A lone tyrosine, set on a strand among charged and polar neighbours, marked the site addressed on the anti-ECF sigma factor ChrR from Reinekea. The binder was a helical minibinder of 73 residues.

Target sequence: MFKRIAVHDLLDLEKTLKQRRWQELRPRVHVSYFYRENDDGMSAALLHYEADARVAAHEHIGYENIFILHGSQQDANGIYKKGSLLIHSKDTIHDVYSKDGCLALAIWQNPVQFI

Starting design: NQINEKQMDDKTYRIYRAVKLYPEIIAYYKRKIKKVNKSKLSKKTKRRERKSLRRKIKEYKRKLLKAQIELAQ

In silico complex, binder last:
């Protein structure tokens, strides 16, 4: 039987940080998965960037959809604030910097590959 | 060692990151060409993949030059 799971109040930063379980992905960057099919498959998660957090240059193997829930992040193409949807297609490469911190919803077709 | 990027305004940061990042991307694609050369792919497939990678290198070289000019202003 298929079970639907709803997650509420993601725009409430304090509640989300307090109630979710976080894993360190990189220094100052934590992830909280909603689901993860396997090491190579589709996944969805929250990403929390502390101030001055960086993610090194990586290639998108499949689509990466990023919706900014709080704060901002930037790359060589622009600055993306709360309410922005980023769609990164296959074979694109960027690095990420969050000066003041960021909470984002991330949906990955496949995990990224660091270059 | 590292330049303090958080002191840049947003526009300058984007140009600065492009100048630093695009050489890394070019080098990455050159490494991928070497991997293609060593692969067990057919001769036809290798040529197609190398052509695609060389096109990407050319694109990023052009983007890099543009960013360098903008940064020098």
């Amino acid at each position: 039987m298929f079970k639907r799971i709803a997650v509420h109040d993601l725009l409430d930063l304090e509640k989300t940080l307090k109630q979710r379980r976080w894993q360190e992905l990189r220094p100052r960057v934590h992830v909280s998965y909603f689901y993860r099919e396997n090491d190579d498959g589709m996944s969805a998660a929250l990403l929390h960037y502390e101030a001055d957090a960086r993610v090194a240059a990586h290639e998108h193997i499949g689509y990466e959809n990023i919706f900014i829930l709080h704060g901002s992040q930037q790359d060589a193409n622009g600055i993306y604030k709360k309410g922005s949807l980023l769609i990164h297609s296959k074979d694109t490469i960027h690095d990420v910097y969050s000066k003041d911190g960021c909470l984002a919803l991330a949906i990955w077709q496949n995990p990224v590959q660091f270059i | 060692n590292q330049i303090n990027e958080k002191q840049m305004d947003d526009k300058t940061y984007r140009i600065y990151r492009a100048v630093k990042l695009y050489p890394e991307i070019i080098a990455y694609y050159k490494r991928k060409i070497k991997k293609v050369n060593k692969s067990k792919l057919s001769k036809k497939t290798k040529r197609r993949e190398r052509k695609s990678l060389r096109r990407k290198i050319k694109e990023y070289k052009r983007k890099l030059l543009k960013a360098q000019i903008e940064l020098a202003q």

All structures and outcomes were computational predictions, judged by interface scores and not measured by experiment.

In the starting model, binder helix 2 supplied most of the interface. Its D10 lay against target I79, Y13 against target Q74 and Y97, and R14 along target A76, N77 and G78, while R17 formed a salt bridge with target D95. Farther along, L21 met target H94, and I25, Y28 and Y29 gathered around target I93, with Y28 and K32 also engaging target E59. From helix 1, E5 and K6 paired with target R54 and D52, respectively. Each variant was made from the best design so far, termed the reference, and compared with it. Residues belong to the binder unless identified as the target's.

The first variant carried K20F, replacing a helix 2 lysine that had no persistent contact with the target. It ranked far lower than the reference and was discarded. The complex could not be modelled with confidence, so no contacts explained the loss. An aromatic ring may have been poorly suited to a position that had held a flexible, charged side chain.

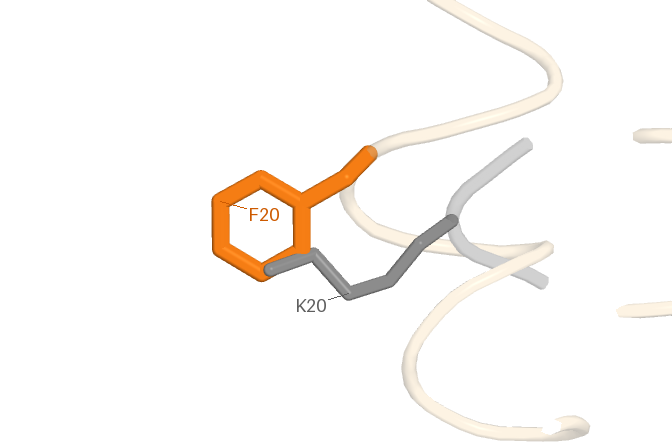
The K20F replacement, with the old side chain in gray and the new in orange; target residues, blue in close-ups, were too distant to be drawn here. Throughout, dashed lines are the polar contacts of just the one model drawn; a bond that most other predictions lack is treated as absent in the text.

Y22H and E24G were introduced together in helix 2, where Y22 had grazed target A76 and N77, and E24 had grazed target A57 and I115. The pair was inferior by the score and was not kept. No reliable placement of the binder emerged. Glycine could have destabilized the helix, although this variant did not separate the two replacements.

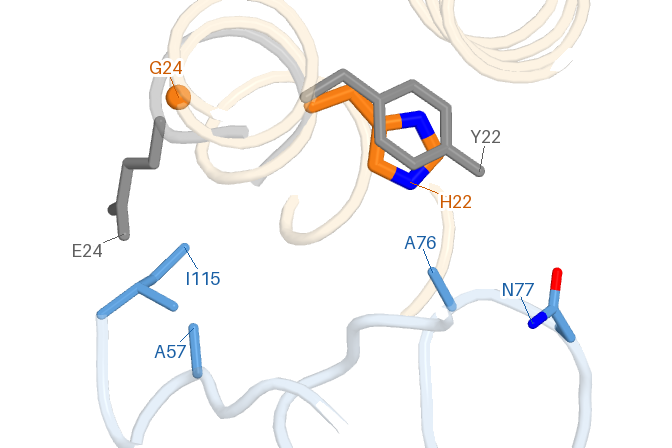
Y22H and E24G, shown with target A57, A76, N77 and I115.

In helix 1, Q2N shortened a glutamine that made no lasting contact with the target. The ranking was essentially unchanged, and the starting design remained the reference. The asparagine likewise stayed free of the target, consistent with a conservative exchange outside the interface.

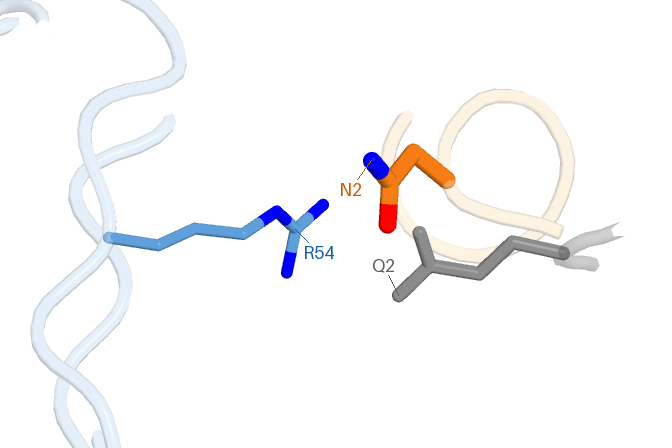
Q2N near target R54, with the old binder superimposed on the new pose.

K11E reversed the charge of a helix 2 lysine that had no stable partner on the target. This variant ranked far higher and became the reference. E11 itself only brushed target I79, but its neighbours rearranged. D10 left target I79 for a salt bridge with target K99, Y13 gained a hydrogen bond to target R54, and R14 gained one to the backbone of target A76. Meanwhile, K6 lost its links to target D52 and K99. The benefit therefore appeared indirect, with the altered charge perhaps favoring a better seating of the polar groups on helix 2.

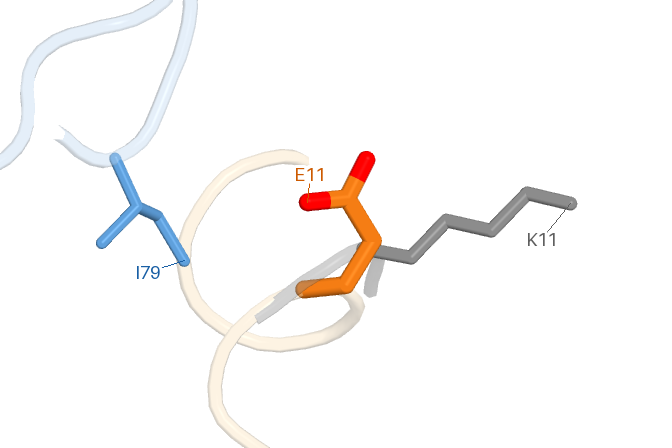
K11E, shown with target I79.

On the new reference, Q7N shortened another helix 1 glutamine without a regular target contact. It ranked about level and was not adopted. N7 also found no partner, suggesting that the length of this amide side chain mattered little.

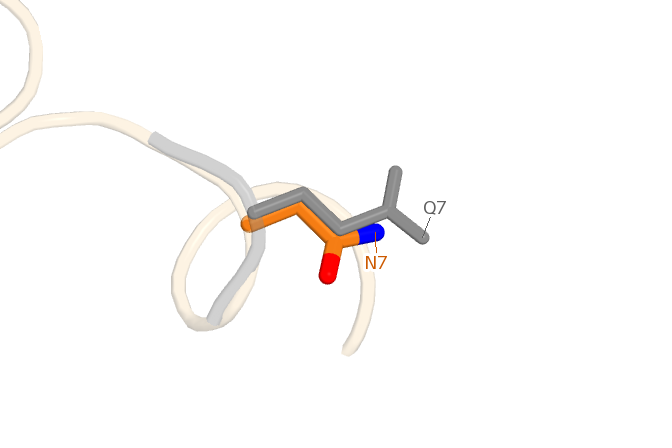
Q7N, with no target residue near enough to be drawn.

E59I exchanged a glutamate in binder helix 3, which did not engage the target, for a branched hydrophobic residue. The score hardly distinguished it from the reference, which was retained. I59 remained outside the interface, and although E11 settled more closely against target I79, that contact brought no evident advantage.

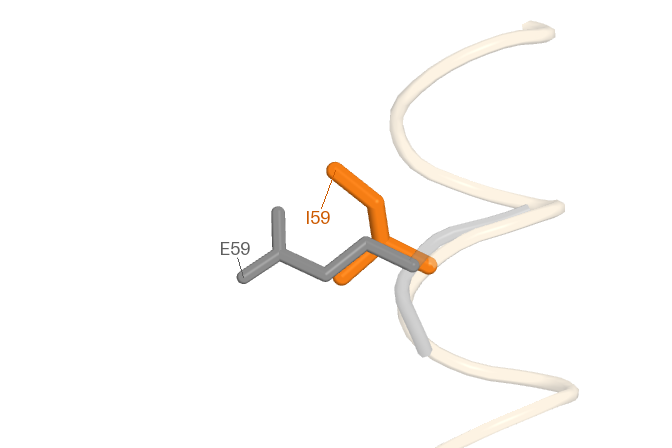
The binder's E59I replacement, with no target residue within drawing distance.

Y13A removed the helix 2 ring that had rested on target Y97 and hydrogen-bonded to target R54. The variant ranked lower, so the tyrosine stayed. Alanine made neither contact, and R17 lost its salt bridge with target D95 while coming to lie against target Q74. The tyrosine probably served both as an aromatic contact and as a support for the arginine one helical turn away.

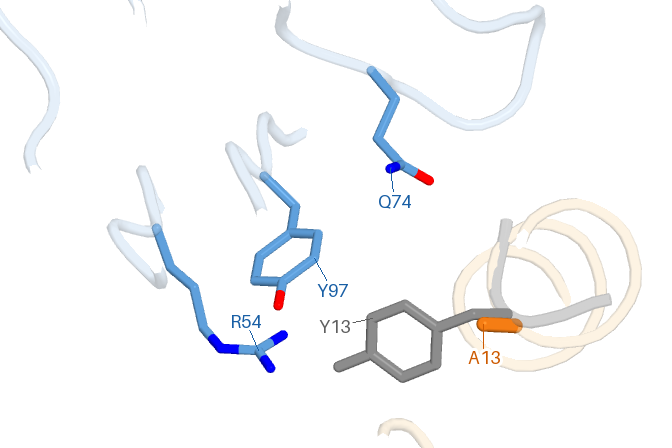
Y13A, shown with target R54, Q74 and Y97.

D10I placed a hydrophobic side chain at the helix 2 position that had been paired with target K99. By the score it was far inferior, and it was dropped. I10 lay against target Q74, G78 and I79, and K6 recovered its earlier links. However, the salt bridge to target K99 disappeared, as did the hydrogen bonds from Y13 to target R54 and from R17 to target Q74. Added nonpolar contact apparently could not compensate for this polar network.

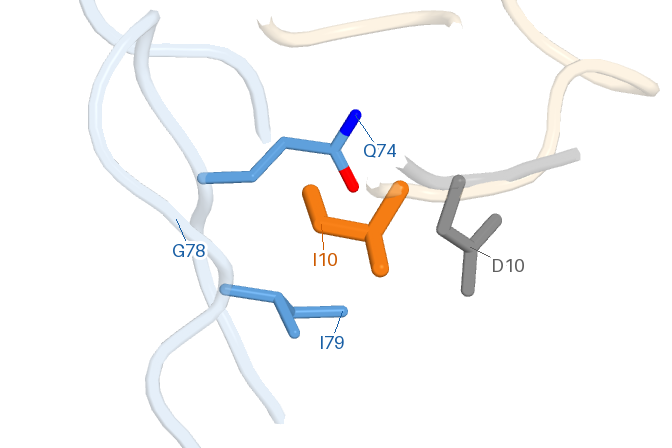
D10I beside target Q74, G78 and I79, with the old binder superimposed on the new pose.

The next variant combined E11K and A18F in helix 2. E11 had lightly touched target I79, and A18 had sat against target A76. It ranked far below the reference and was set aside. Neither new residue held a target contact, D10 lost target K99, and Y13 lost target R54 and Y97. Undoing K11E could have accounted for much of the decline, so the cost of the bulky phenylalanine remained uncertain.

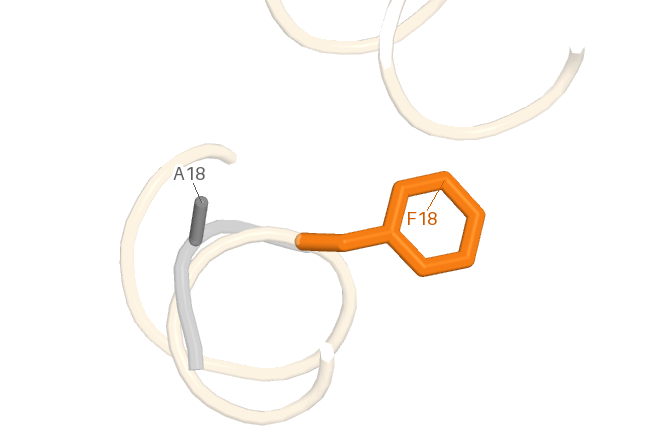
A18F, with the old binder superimposed on the new pose and no target residue close enough to show.

E11W was paired with R17S, also in helix 2. Whereas E11 only skimmed target I79, R17 had formed a salt bridge with target D95, hydrogen-bonded to target Q74 and lain on target Y97, despite the nearby positive charge of target R54. The result was far inferior by the score and was not carried forward. Neither W11 nor S17 engaged the target, and the bonds from D10 to target K99 and from R14 to the target A76 backbone were lost. Serine was presumably too short to stand in for arginine, but the loss of E11 may also have contributed.

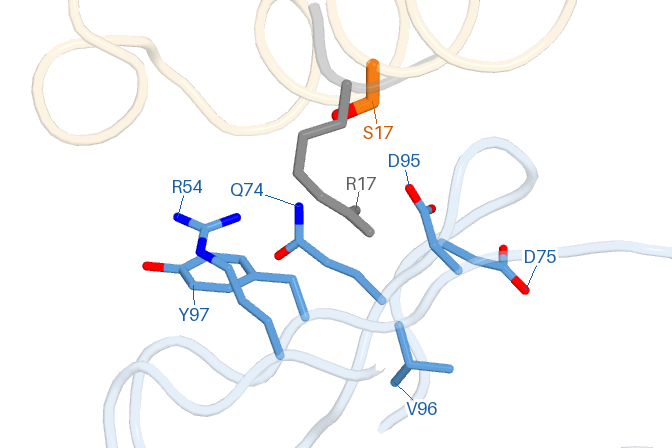
R17S, shown with target R54, Q74, D75, D95, V96 and Y97.

R14Q and Y28W altered both ends of the helix 2 contact face. R14 had run along target A76, N77 and G78 and bonded to the backbone there, while Y28 had hydrogen-bonded to target E59 and touched target I93 and I115. The combination ranked far lower, leaving the reference in place. Q14 still met target A76 and G78 but lacked the backbone bond. W28 kept a hydrogen bond to target E59 but lay against target Q113 and I115, leaving target I93. Polar contacts of D10, Y13 and R17 were also lost, and either replacement could have been responsible.

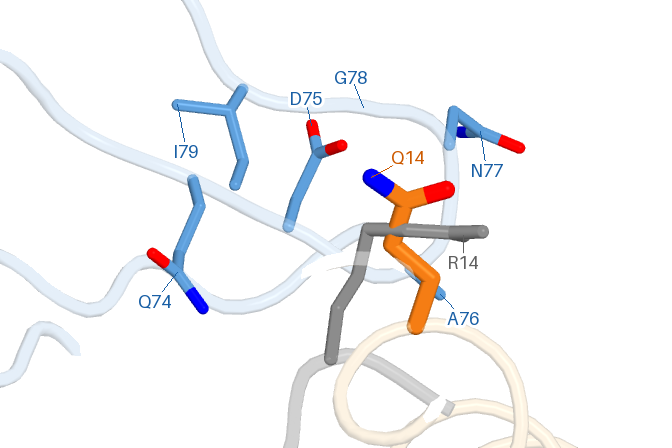
R14Q, shown with the target segment from Q74 to I79.

In helix 3, R50I and E70A removed opposite charges, neither of which had a sustained target contact. The variant was comparable by the score and was not taken up. Both new residues stayed clear of the target, which probably explained the tolerance.

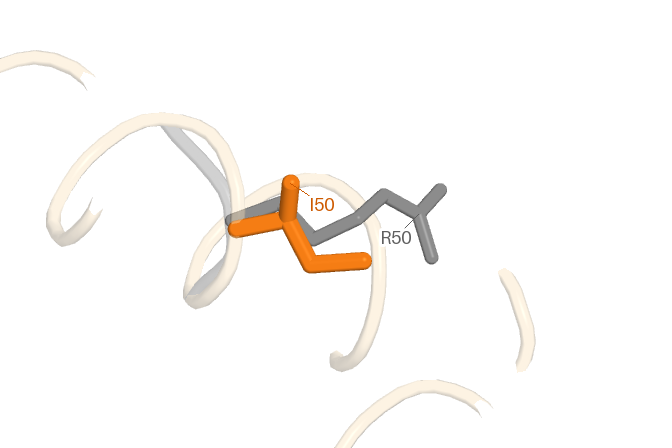
R50I, with no target residue close enough to appear.

I25V trimmed a methyl-sized piece from the helix 2 isoleucine that rested on target I93. The ranking barely moved, and the reference kept its isoleucine. Valine still reached target I93, so either branched hydrophobic residue seemed adequate for this patch.

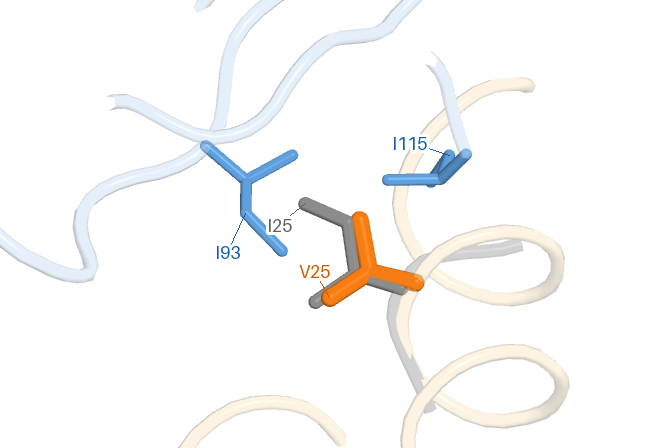
I25V, shown with target I93 and I115.

R14Q was then examined alone, replacing the arginine that followed the target's A76 loop and bonded to its backbone. It ranked lower and was rejected. Glutamine again touched target A76 and G78 without the backbone bond or the contact with target N77. D10 lost its salt bridge, and Y13 and R17 lost their hydrogen bonds, suggesting that R14 helped hold its neighbours in register. Because this decline was smaller than that of the double variant, Y28W had probably added a penalty of its own.

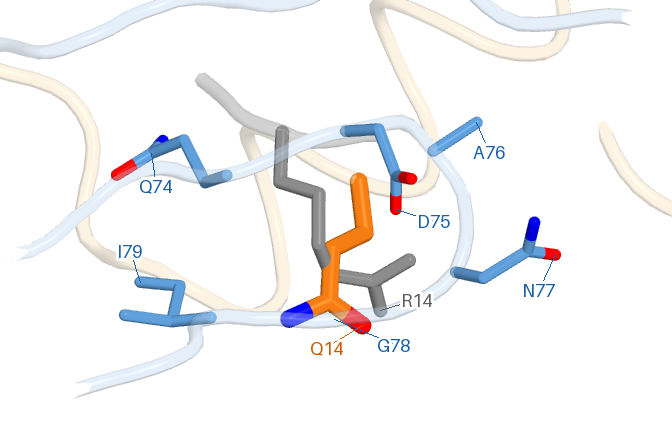
R14Q as a single replacement, beside target Q74, D75, A76, N77, G78 and I79.

E5R reversed the helix 1 charge that had paired with target R54, and A18L enlarged the helix 2 alanine adjoining target A76. Together they were far inferior by the score, and neither was retained. R5 formed a salt bridge with target D52 and a hydrogen bond to target Y97, but sat near the like charge of target R54. L18 still touched target A76, whereas R14 and Y22 no longer lay against it. Charge repulsion and crowding at the loop were both plausible causes.

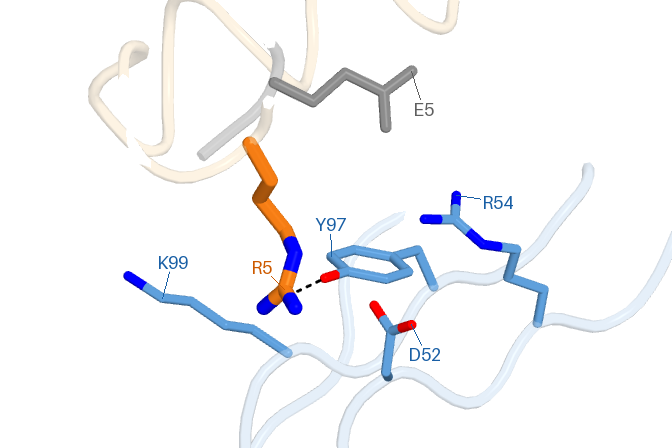
E5R, shown with target D52, R54, Y97 and K99.

Y60E and Q68K were made together in helix 3, where Y60 had marginal contact with target I93 and Q68 had no consistent contact. This variant was superior by the score and became the reference. Neither E60 nor K68 engaged the target, so the contacts did not explain the gain. An effect on helix stability or surface charge was possible, but could not be assigned to either replacement.

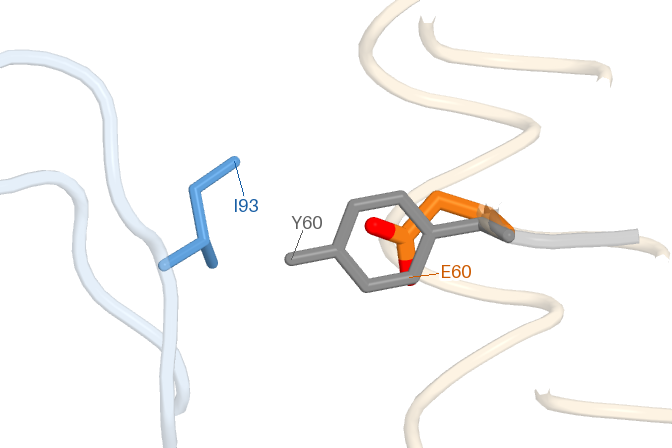
Y60E, shown with target I93.

On that background, Y22H was combined with I25V in helix 2, where the old residues had lain against target A76 and I93, respectively. The variant ranked on a par with the reference, which stood. H22 lost the loop contact, while V25 preserved the contact with target I93. This tolerance pointed to E24G as the likelier cause of the earlier decline with Y22H, although the backgrounds differed.

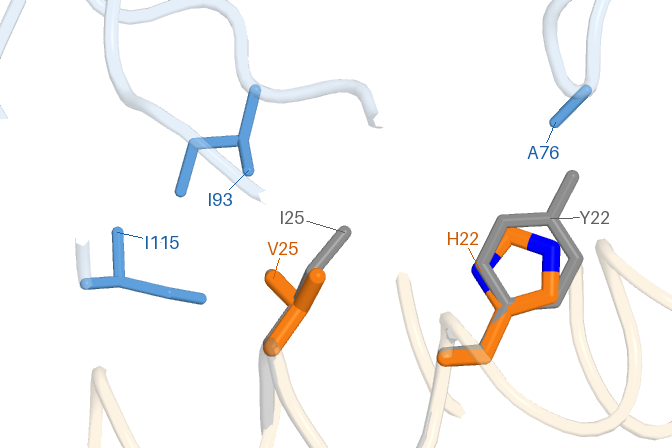
I25V and Y22H, shown with target A76, I93 and I115.

R14K kept the positive charge of an arginine that, in this reference, spanned target D75 through G78 and bonded to the backbone of target A76. It ranked far lower and was not adopted. Lysine touched only target A76 and G78 and made no backbone bond. R17 also lost its hydrogen bond to target Q74, and Y22 left target A76. Charge alone thus seemed insufficient, and the loop probably favored the broad, hydrogen-donating guanidinium group.

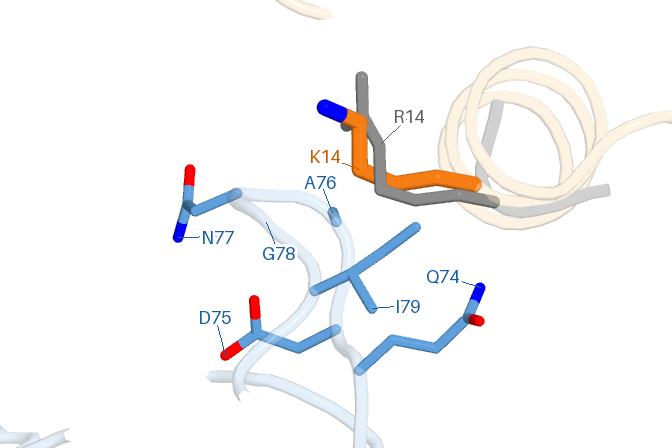
R14K, shown with target residues Q74 through I79.

R14W put a large aromatic ring in place of the same loop-contacting arginine. The variant was far inferior by the score, and R14 was kept. Tryptophan hydrogen-bonded to target Q74 and lay against target D75, A76, D95 and Y97, but did not reproduce the backbone bond. D10 traded target K99 for target Q74 and I79, R17 lost its bond to target Q74, and K56 gained a salt bridge with target D91. The ring appeared to intrude on the surface used by R17, and its new contacts did not make up for those it displaced.

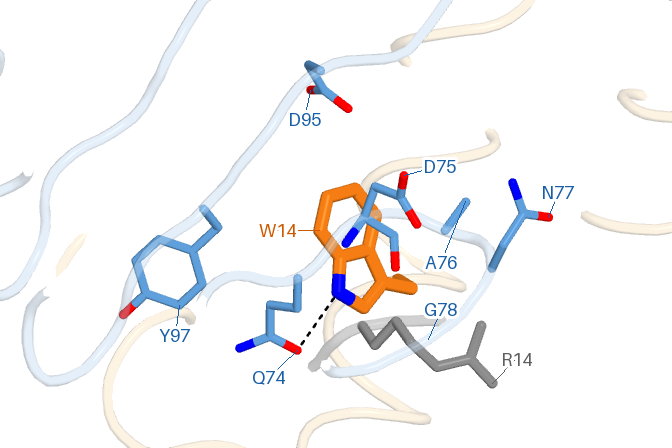
R14W, shown with target Q74 through G78, D95 and Y97.

The best design overall carried K11E, Y60E and Q68K. It ranked far higher than the starting design, and its interface was predicted with confidence.

Final design: NQINEKQMDDETYRIYRAVKLYPEIIAYYKRKIKKVNKSKLSKKTKRRERKSLRRKIKEEKRKLLKAKIELAQ

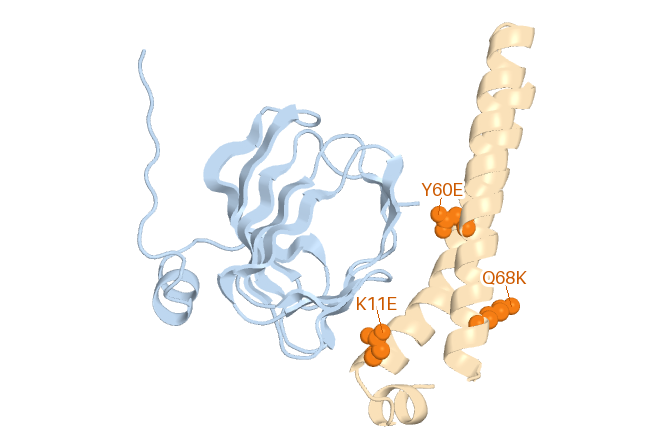
The whole final complex, with the target in pale blue, the binder in pale orange and the side chains that differ from the start as orange spheres.

Taken together, the predictions favored a binder that presented a single helix across a polar region and an adjoining hydrophobic patch. The polar region called for aspartate at position 10 to pair with target K99, tyrosine at 13 to span target R54 and Y97, and arginine at 14 to follow the target's A76 loop and bond to its backbone. Arginine at 17 suited target Q74 and D95, and a small residue at 18 appeared to suit the loop, although neither position was varied alone. Glutamate was strongly preferred to lysine at 11, despite its minimal direct contact.

Around target I93, the models accepted isoleucine or valine at 25 and retained tyrosines at 28 and 29. Y28 and K32 engaged target E59, and E24 and R31 met target I115. The predictions disfavored glutamine, lysine or tryptophan at 14, isoleucine at 10, alanine at 13 and phenylalanine at 20. Evidence from paired replacements also argued, less firmly, against arginine at 5, bulk at 18, glycine at 24 and tryptophan at 28. Above all, the predictions favored keeping the polar network of helix 2 intact over adding larger hydrophobic contacts at its expense.